# Fitting a nanobody to a charged face of MutM

A surface crowded with charges is an awkward place to bind. Charged groups are comfortable in water, and a protein that covers them has to replace the interactions they lose. This site on formamidopyrimidine-DNA glycosylase (MutM), a DNA repair enzyme from Thermomicrobium roseum, mixes arginines with acidic and hydrophobic residues, so neighboring patches present very different chemistry.

Target sequence: PELPEVETIRRTLAPVLIGALVIGALRGEHPEDILLDPWPVFARRVRRHRIVALERRGKYLAARFEDGDRLVIHLGMTGELRLSHPATAPGKHCHLALVLRSLRPLPPSLVDQRQRFLLRYLDIRRFGRIALLDQAGWETFTARLGPEPLDPTLDPRALWSRLRERRTAIKAALLDQALLAGIGNIYADEALFQARLHPARRCQTLSLDEVERLLVALRTVLSAAIENAGTTIRDYRDGQGRAGSFQSRLQVYGKPAGTPCPRCGTGLARIRIAGRSSVFCPRCQPLH

Starting nanobody: EVQLVESGGGLVQPGGSLRLSCAASGFTFSDYMMGWFRQAPGQEREFVAAITRAGTSTDYSDSAEGRFTISRDNAKNTVYLQMNSLKPEDTGVYFCARGSFEYYELGMDVWGQGTQVTVSS

Predicted structure:
């Protein structure tokens, strides 16, 4: 999950989670692979906390409690947050759940007679992480992240000045969460295609005009992905268990080499940057 | 002092194998995810493999999948990379790294000095 998937999860969970009281936690299969805190500490600290906000920073989801503590979640590659009725079986790869009580009526398929429901964390590969952070810890953690690409106050000149200091490929820089928070492989390839920039372009060679185009392209692609509930290749689901639909709108990501470019018909090319495949159009995205 | 020390690199012919080791000290090894990265001359450092703190799940780059195996021994504070069917494109300096929140960029907070792997005919 990249920024659009995490934002979609935030939006689809917020109506259910905000206002809910955490009354307990349930162990699943391997909570020790997911939690930064030992289970007894985690289970004690989440109890009797009311969720007052559901926030996102880059690829990180944060449930903020009324006392300012946050439950911070990174989904890794295969993490899923799932709402369920307490009687529903957990399914495979469920590593923990919060037991919550709703302030508002919810469907009987989701809540029991005491207005209880579960937020389950499932993760096939177990590279997701969950941590409890107080306000100071959250501030320290988020200080390491770059600006949000969808923040309308992000200055293209400031981004350009940061990029001029780098000799790496622009795609590698887009993957760096300290430069811009929330961009991964899918949306880097899509934005570079839209901006007509070769993924191997060296950061220091980009003009201010090219950086402005890139930022516009990022915002366009990320916003369109959010409007289409994110991209599902295999596993991503929103807070209601639904697949995203942006995969049908992808222009270059994941296409085999030789696939006709949707803009000009030239066979798409594939190269490797920062250990990941990058797909681009060699005519639309020239290196020089 | 927190340290990661790689060993096991060397010169090998295409199709050959190497086993890299990374010895960890100065921290509770079993609390951290571990990863291997590599860097060819003039290239960006790239992800190769990652393993969860208990060793129960792994992830690989496209180029490593099917040829490389990451493993760990928490009793010995060591992470390994078994590299089989080596290709000239695998040439580079291999680094091990530890992570707490994610295994790619900001999740890696301590890095080893690296060990050279050269695959040439």
């Amino acid at each position: 999950p990249e920024l659009p998937e995490v934002e979609t999860i935030r939006r689809t969970l917020a109506p259910v989670l905000i206002g809910a009281l955490v009354i307990g936690a349930l162990r699943g299969e391997h909570p020790e692979d997911i939690l930064l805190d030992p289970w007894p500490v985690f289970a004690r600290r989440v109890r009797r906390h009311r969720i007052v906000a559901l926030e996102r920073r880059g690829k990180y989801l944060a449930a903020r409690f009324e006392d300012g503590d946050r439950l911070v979640i990174h989904l890794g590659m295969t993490g899923e947050l799932r709402l369920s009725h307490p009687a529903t079986a957990p399914g495979k790869h469920c590593h923990l759940a919060l037991v919550l009580r709703s302030l508002r009526p919810l469907p009987p398929s989701l809540v029991d007679q005491r207005q209880r429901f579960l937020l389950r964390y499932l993760d096939i590969r177990r590279f997701g992480r969950i941590a409890l952070l107080d306000q100071a810890g959250w501030e320290t953690f988020t200080a390491r992240l770059g600006p949000e690409p969808l923040d309308p106050t992000l200055d293209p000149r400031a981004l350009w000045s940061r990029l001029r200091e780098r000799r790496t490929a622009i795609k590698a820089a887009l993957l760096d969460q300290a430069l811009l928070a929330g961009i991964g492989n899918i949306y880097a390839d899509e934005a570079l295609f839209q901006a007509r920039l070769h993924p191997a372009r060296r950061c220091q060679t980009l003009s201010l005009d090219e950086v402005e185009r890139l930022l516009v392209a990022l915002r366009t692609v990320l916003s369109a992905a959010i409007e289409n509930a994110g991209t599902t290749i295999r596993d991503y689901r929103d807070g209601q268990g639904r697949a995203g639909s942006f995969q049908s709108r992808l222009q270059v990501y994941g296409k085999p080499a030789g696939t006709p470019c949707p803009r000009c018909g030239t066979g798409l090319a594939r190269i490797r940057i920062a250990g990941r495949s990058s797909v681009f159009c060699p005519r639309c995205q020239p290196l020089h | 002092e927190v340290q990661l020390v790689e060993s096991g690199g060397g010169l090998v012919q295409p199709g050959g194998s190497l086993r890299l080791s990374c010895a960890a000290s100065g921290f509770t090894f079993s609390d951290y995810m571990m990863g291997w990265f590599r860097q060819a001359p003039g290239q960006e450092r790239e992800f190769v493999a990652a393993i969860t703190r208990a060793g129960t799940s792994t992830d690989y780059s496209d180029s490593a999948e099917g040829r490389f195996t990451i493993s760990r021994d928490n009793a010995k504070n060591t992470v390994y990379l078994q590299m089989n069917s080596l290709k000239p494109e695998d040439t580079g300096v291999y680094f091990c790294a530890r992570g707490s929140f994610e295994y790619y960029e900001l999740g890696m907070d301590v890095w080893g000095q690296g060990t050279q792997v050269t695959v040439s005919s």

Numbering runs sequentially along each chain and follows no antibody scheme. Each candidate is built on, and compared with, the best design so far, called the parent. All structures and outcomes here are computed predictions of the interface, and none is measured.

## CDR2 and the charged residues facing it

The first candidate combines T56E and S57V in CDR2, the nanobody's second binding loop, and scores far below the parent. Originally, binder T56 hydrogen-bonds to target D33 and R126, and binder S57 to the backbone of target R125. Valine has no hydroxyl to offer, and glutamate adds length and charge. The model cannot place this variant reliably, so either substitution could be responsible.

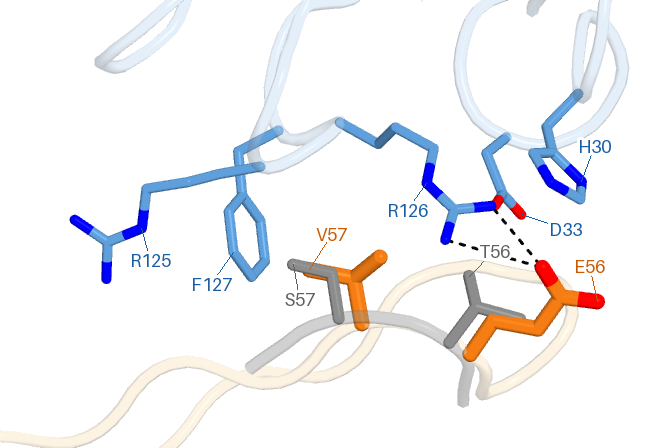
T56E and S57V near target D33, R125 and R126, with old side chains in gray, new ones in orange and target residues in blue. Throughout, dashed lines are the polar contacts of just the one model drawn; the description keeps to bonds found in a majority of the models.

A50L with R53K is predicted to be tolerated, without a gain. Leucine rests against target F127 as alanine does. Lysine keeps the arginine's hydrogen bond to the backbone of target E32, loses the one to L35 and touches D33. Both substitutions preserve the general chemistry of their positions, and neither is kept.

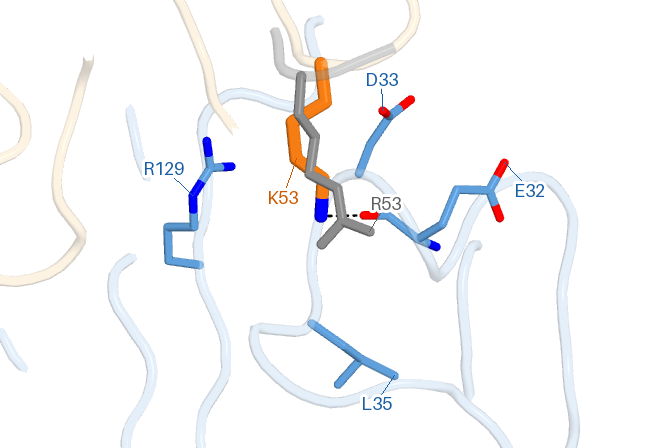
R53K beside target E32, D33, L35 and R129.

Pairing T52I with T56E is predicted to boost binding, and this candidate becomes the parent. Isoleucine meets target R126 and F127, as threonine does, but offers more nonpolar surface. Binder E56 trades the old hydrogen bonds for a salt bridge with target R126. The credit cannot be divided, but since glutamate fits here, S57V becomes the likelier culprit in the first candidate.

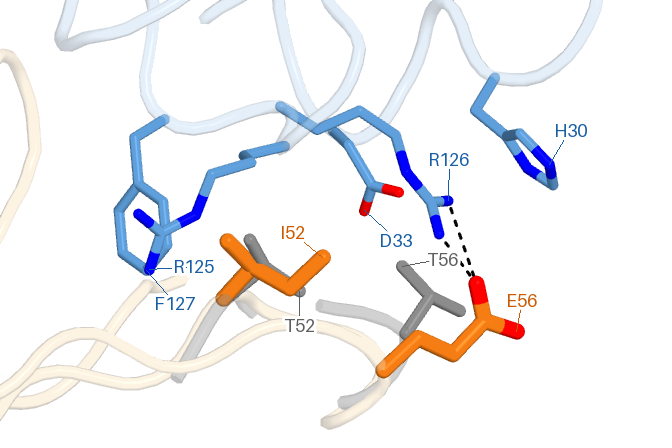
T52I and T56E with target D33, R125, R126 and F127.

## Across the three loops

In CDR3, S100M with L106Q scores level with the parent and is set aside. Methionine adds a contact with target L36 while its backbone still hydrogen-bonds to R129. Glutamine gives up the leucine's contacts with target R144, L145 and Q177 and lies against D176. The effects may be small, or they may cancel.

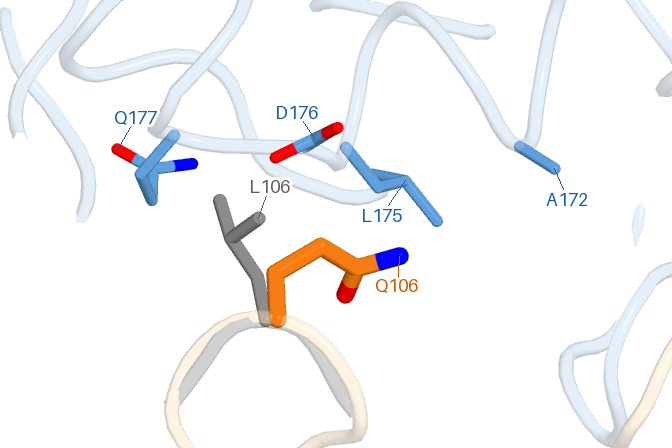
L106Q near target D176 and Q177, with the old binder laid onto the new pose.

The calculation strongly disfavors R53D combined with S100M. In the parent, binder R53 lies against target E32 and D33, and an aspartate would bring negative charge toward these two acids. With no dependable structure, repulsion is only an inference, though the earlier tolerance of S100M also points to position 53.

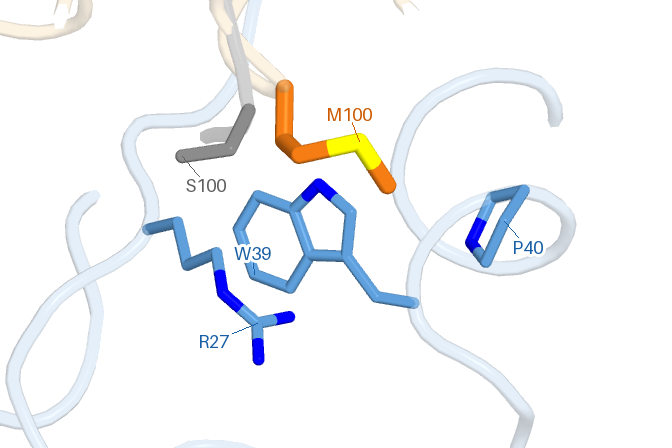
S100M with target R27, W39 and P40, the old binder overlaid on the new pose.

A candidate carrying M33E in CDR1 and E56H in CDR2 is much less likely to bind, by the model. The parent's M33 nestles against target F127 and R129, and its E56 pairs with target R126. The substitutions put a charge at a packing position and remove the acid from a salt bridge. Either could hurt, and no trustworthy complex emerges to separate them.

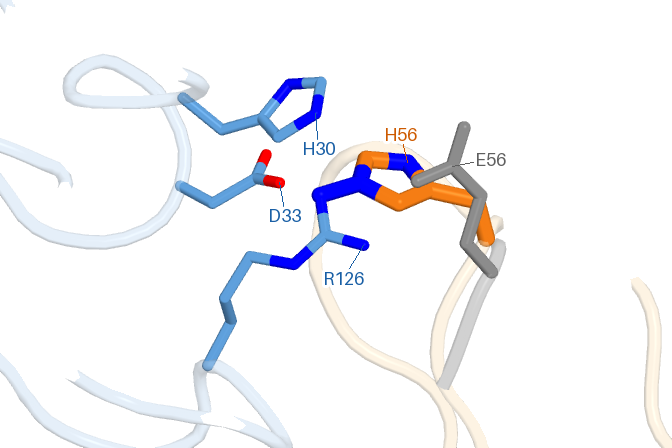
E56H beside target H30, D33 and R126.

A54S together with S100E scores far above the parent, and both are carried forward. Alanine only grazes target D33, whereas serine hydrogen-bonds to it through both hydroxyl and backbone. Binder E100 keeps the backbone bond to target R129 and adds packing against L36. Its charge may suit this arginine-rich surface, although no salt bridge appears. This comparison alone cannot apportion the gain.

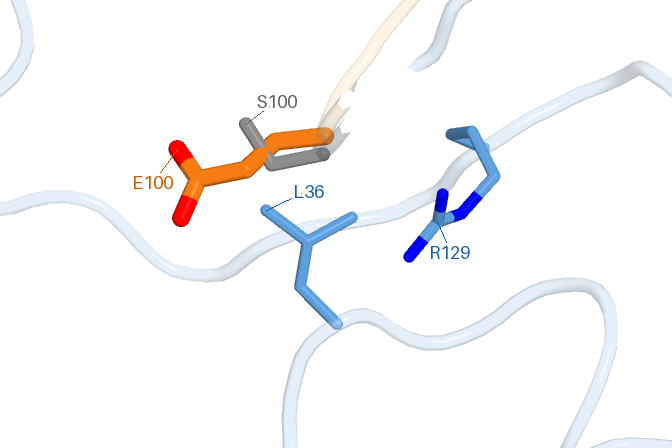
S100E with target L36 and R129.

D31E, in CDR1, leaves predicted binding essentially unchanged and is not adopted. Both acids make only glancing contact with target R129, so the extra methylene seems to find nothing useful to do.

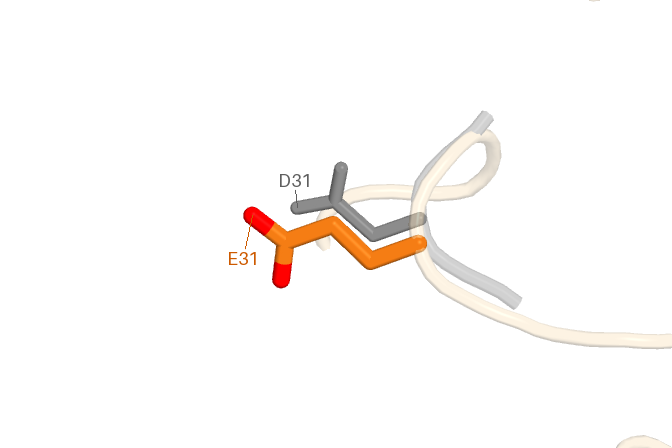
D31E, with no target residue near enough to be drawn.

## CDR3 and CDR2 around the target's aromatic residues

E102Y is predicted to be tolerated, and the parent stays. Glutamate hydrogen-bonds to target Y60 and lies against H74. Tyrosine instead leans on target M77 and F127, with a backbone hydrogen bond to H74. The position appears to exchange one set of contacts for another of similar worth.

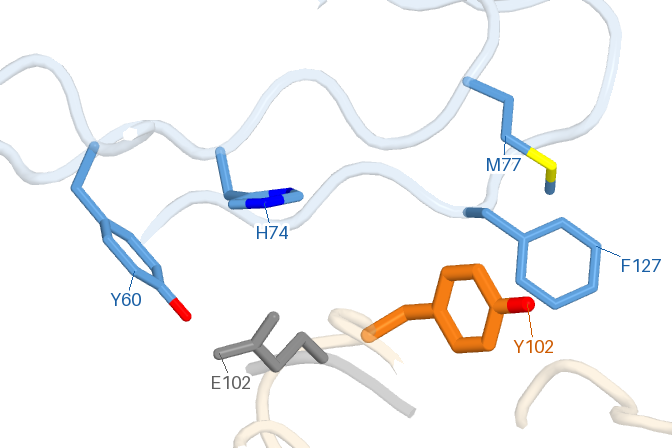
E102Y among target Y60, H74, M77 and F127.

I52Y is predicted to be severely damaging. The parent's isoleucine sits among target D33, R126 and F127, and threonine also fits at this position. A long, rigid ring is probably too bulky, although the model gives no reliable arrangement in which to check.

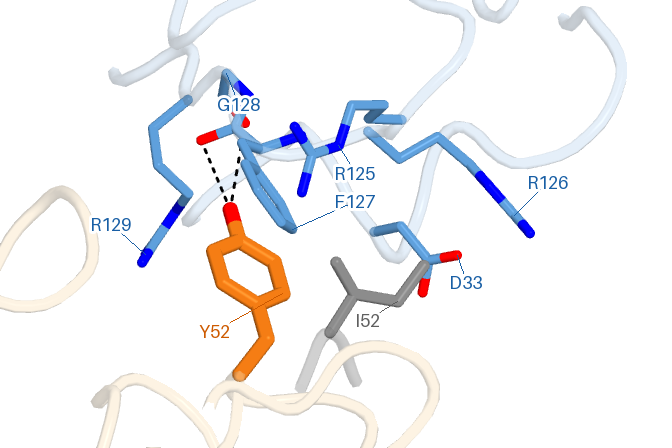
I52Y near target D33, R126, F127 and R129.

F101W is favored by the calculation and joins the parent. Both rings occupy a largely hydrophobic pocket formed by target L36, Y60, V72, H74, R129, A131 and F141. The partners are the same, so they do not explain the gain by themselves. Plausibly the larger indole fills the space more completely.

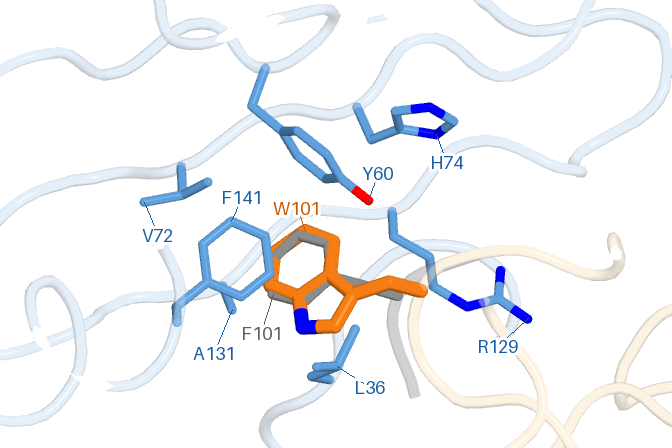
F101W surrounded by target L36, Y60, V72, H74, R129, A131 and F141.

With S54Y, the design falls far below the parent in the calculation. Both hydrogen bonds to target D33 disappear, and the tyrosine rests against E32 instead. This single substitution suggests that a small hydrogen-bond donor suits the position, though lost bonds and added bulk may both contribute.

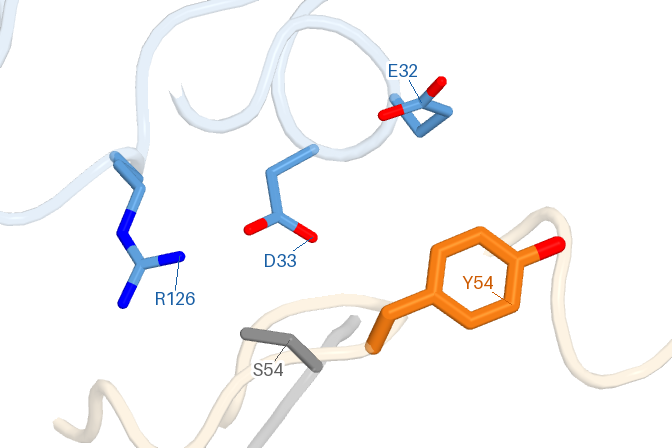
S54Y beside target E32, D33 and R126.

R53N plus E100W scores about the same as the parent and is not retained. Asparagine keeps the hydrogen bond to the backbone of target E32, loses that to L35 and gains one to R129, so a positive charge seems dispensable here. Tryptophan still touches target L36 but lacks the glutamate's backbone bond to R129.

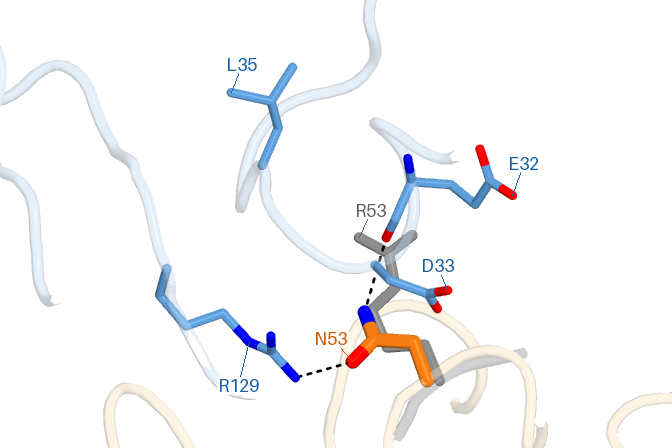
R53N with target E32, D33, L35 and R129.

W101N with E102I is predicted to diminish binding. Of the tryptophan's pocket contacts, asparagine keeps packing only with target L36, while adding a backbone hydrogen bond to R129. Isoleucine loses the glutamate's hydrogen bond to target Y60 and settles against Y60, L133 and F141. Losing the large ring is the likelier cause, since position 102 has already accepted a very different side chain.

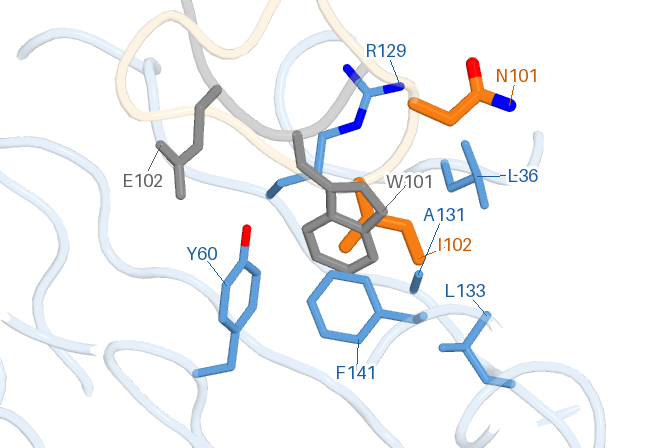
W101N and E102I near target L36, Y60, R129, L133 and F141, with the old binder superimposed on the new pose.

## The whole interface

The best design of the series carries T52I, A54S, T56E, S100E and F101W. It scores far above the starting nanobody, and its interface is predicted with confidence.

Its sequence: EVQLVESGGGLVQPGGSLRLSCAASGFTFSDYMMGWFRQAPGQEREFVAAIIRSGESTDYSDSAEGRFTISRDNAKNTVYLQMNSLKPEDTGVYFCARGEWEYYELGMDVWGQGTQVTVSS

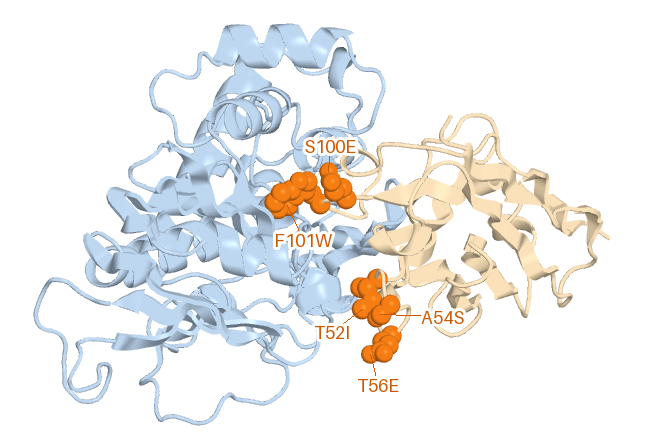
The final complex, with the target in pale blue, the binder in pale orange and side chains that differ from the start as orange spheres.

The predictions favor a large aromatic residue at binder position 101, preferably tryptophan, in the pocket lined by target L36, Y60, V72 and F141. In CDR2, they favor a combination of isoleucine at 52 against target F127, serine at 54 bonding to target D33, and glutamate at 56 pairing with target R126. Binder position 53 appears to want a hydrogen-bond donor for the backbone of target E32, a role that arginine, lysine and asparagine all fill.

Binder positions 31, 50, 102 and 106 look more forgiving, and 100 accepts several side chains that reach target L36. The clearest thing to avoid is a bulky ring at binder position 52 or 54. On the less direct evidence of paired substitutions, the predictions also argue against an acid at 33 or 53, histidine at 56, valine at 57, and a small polar residue in place of the ring at 101.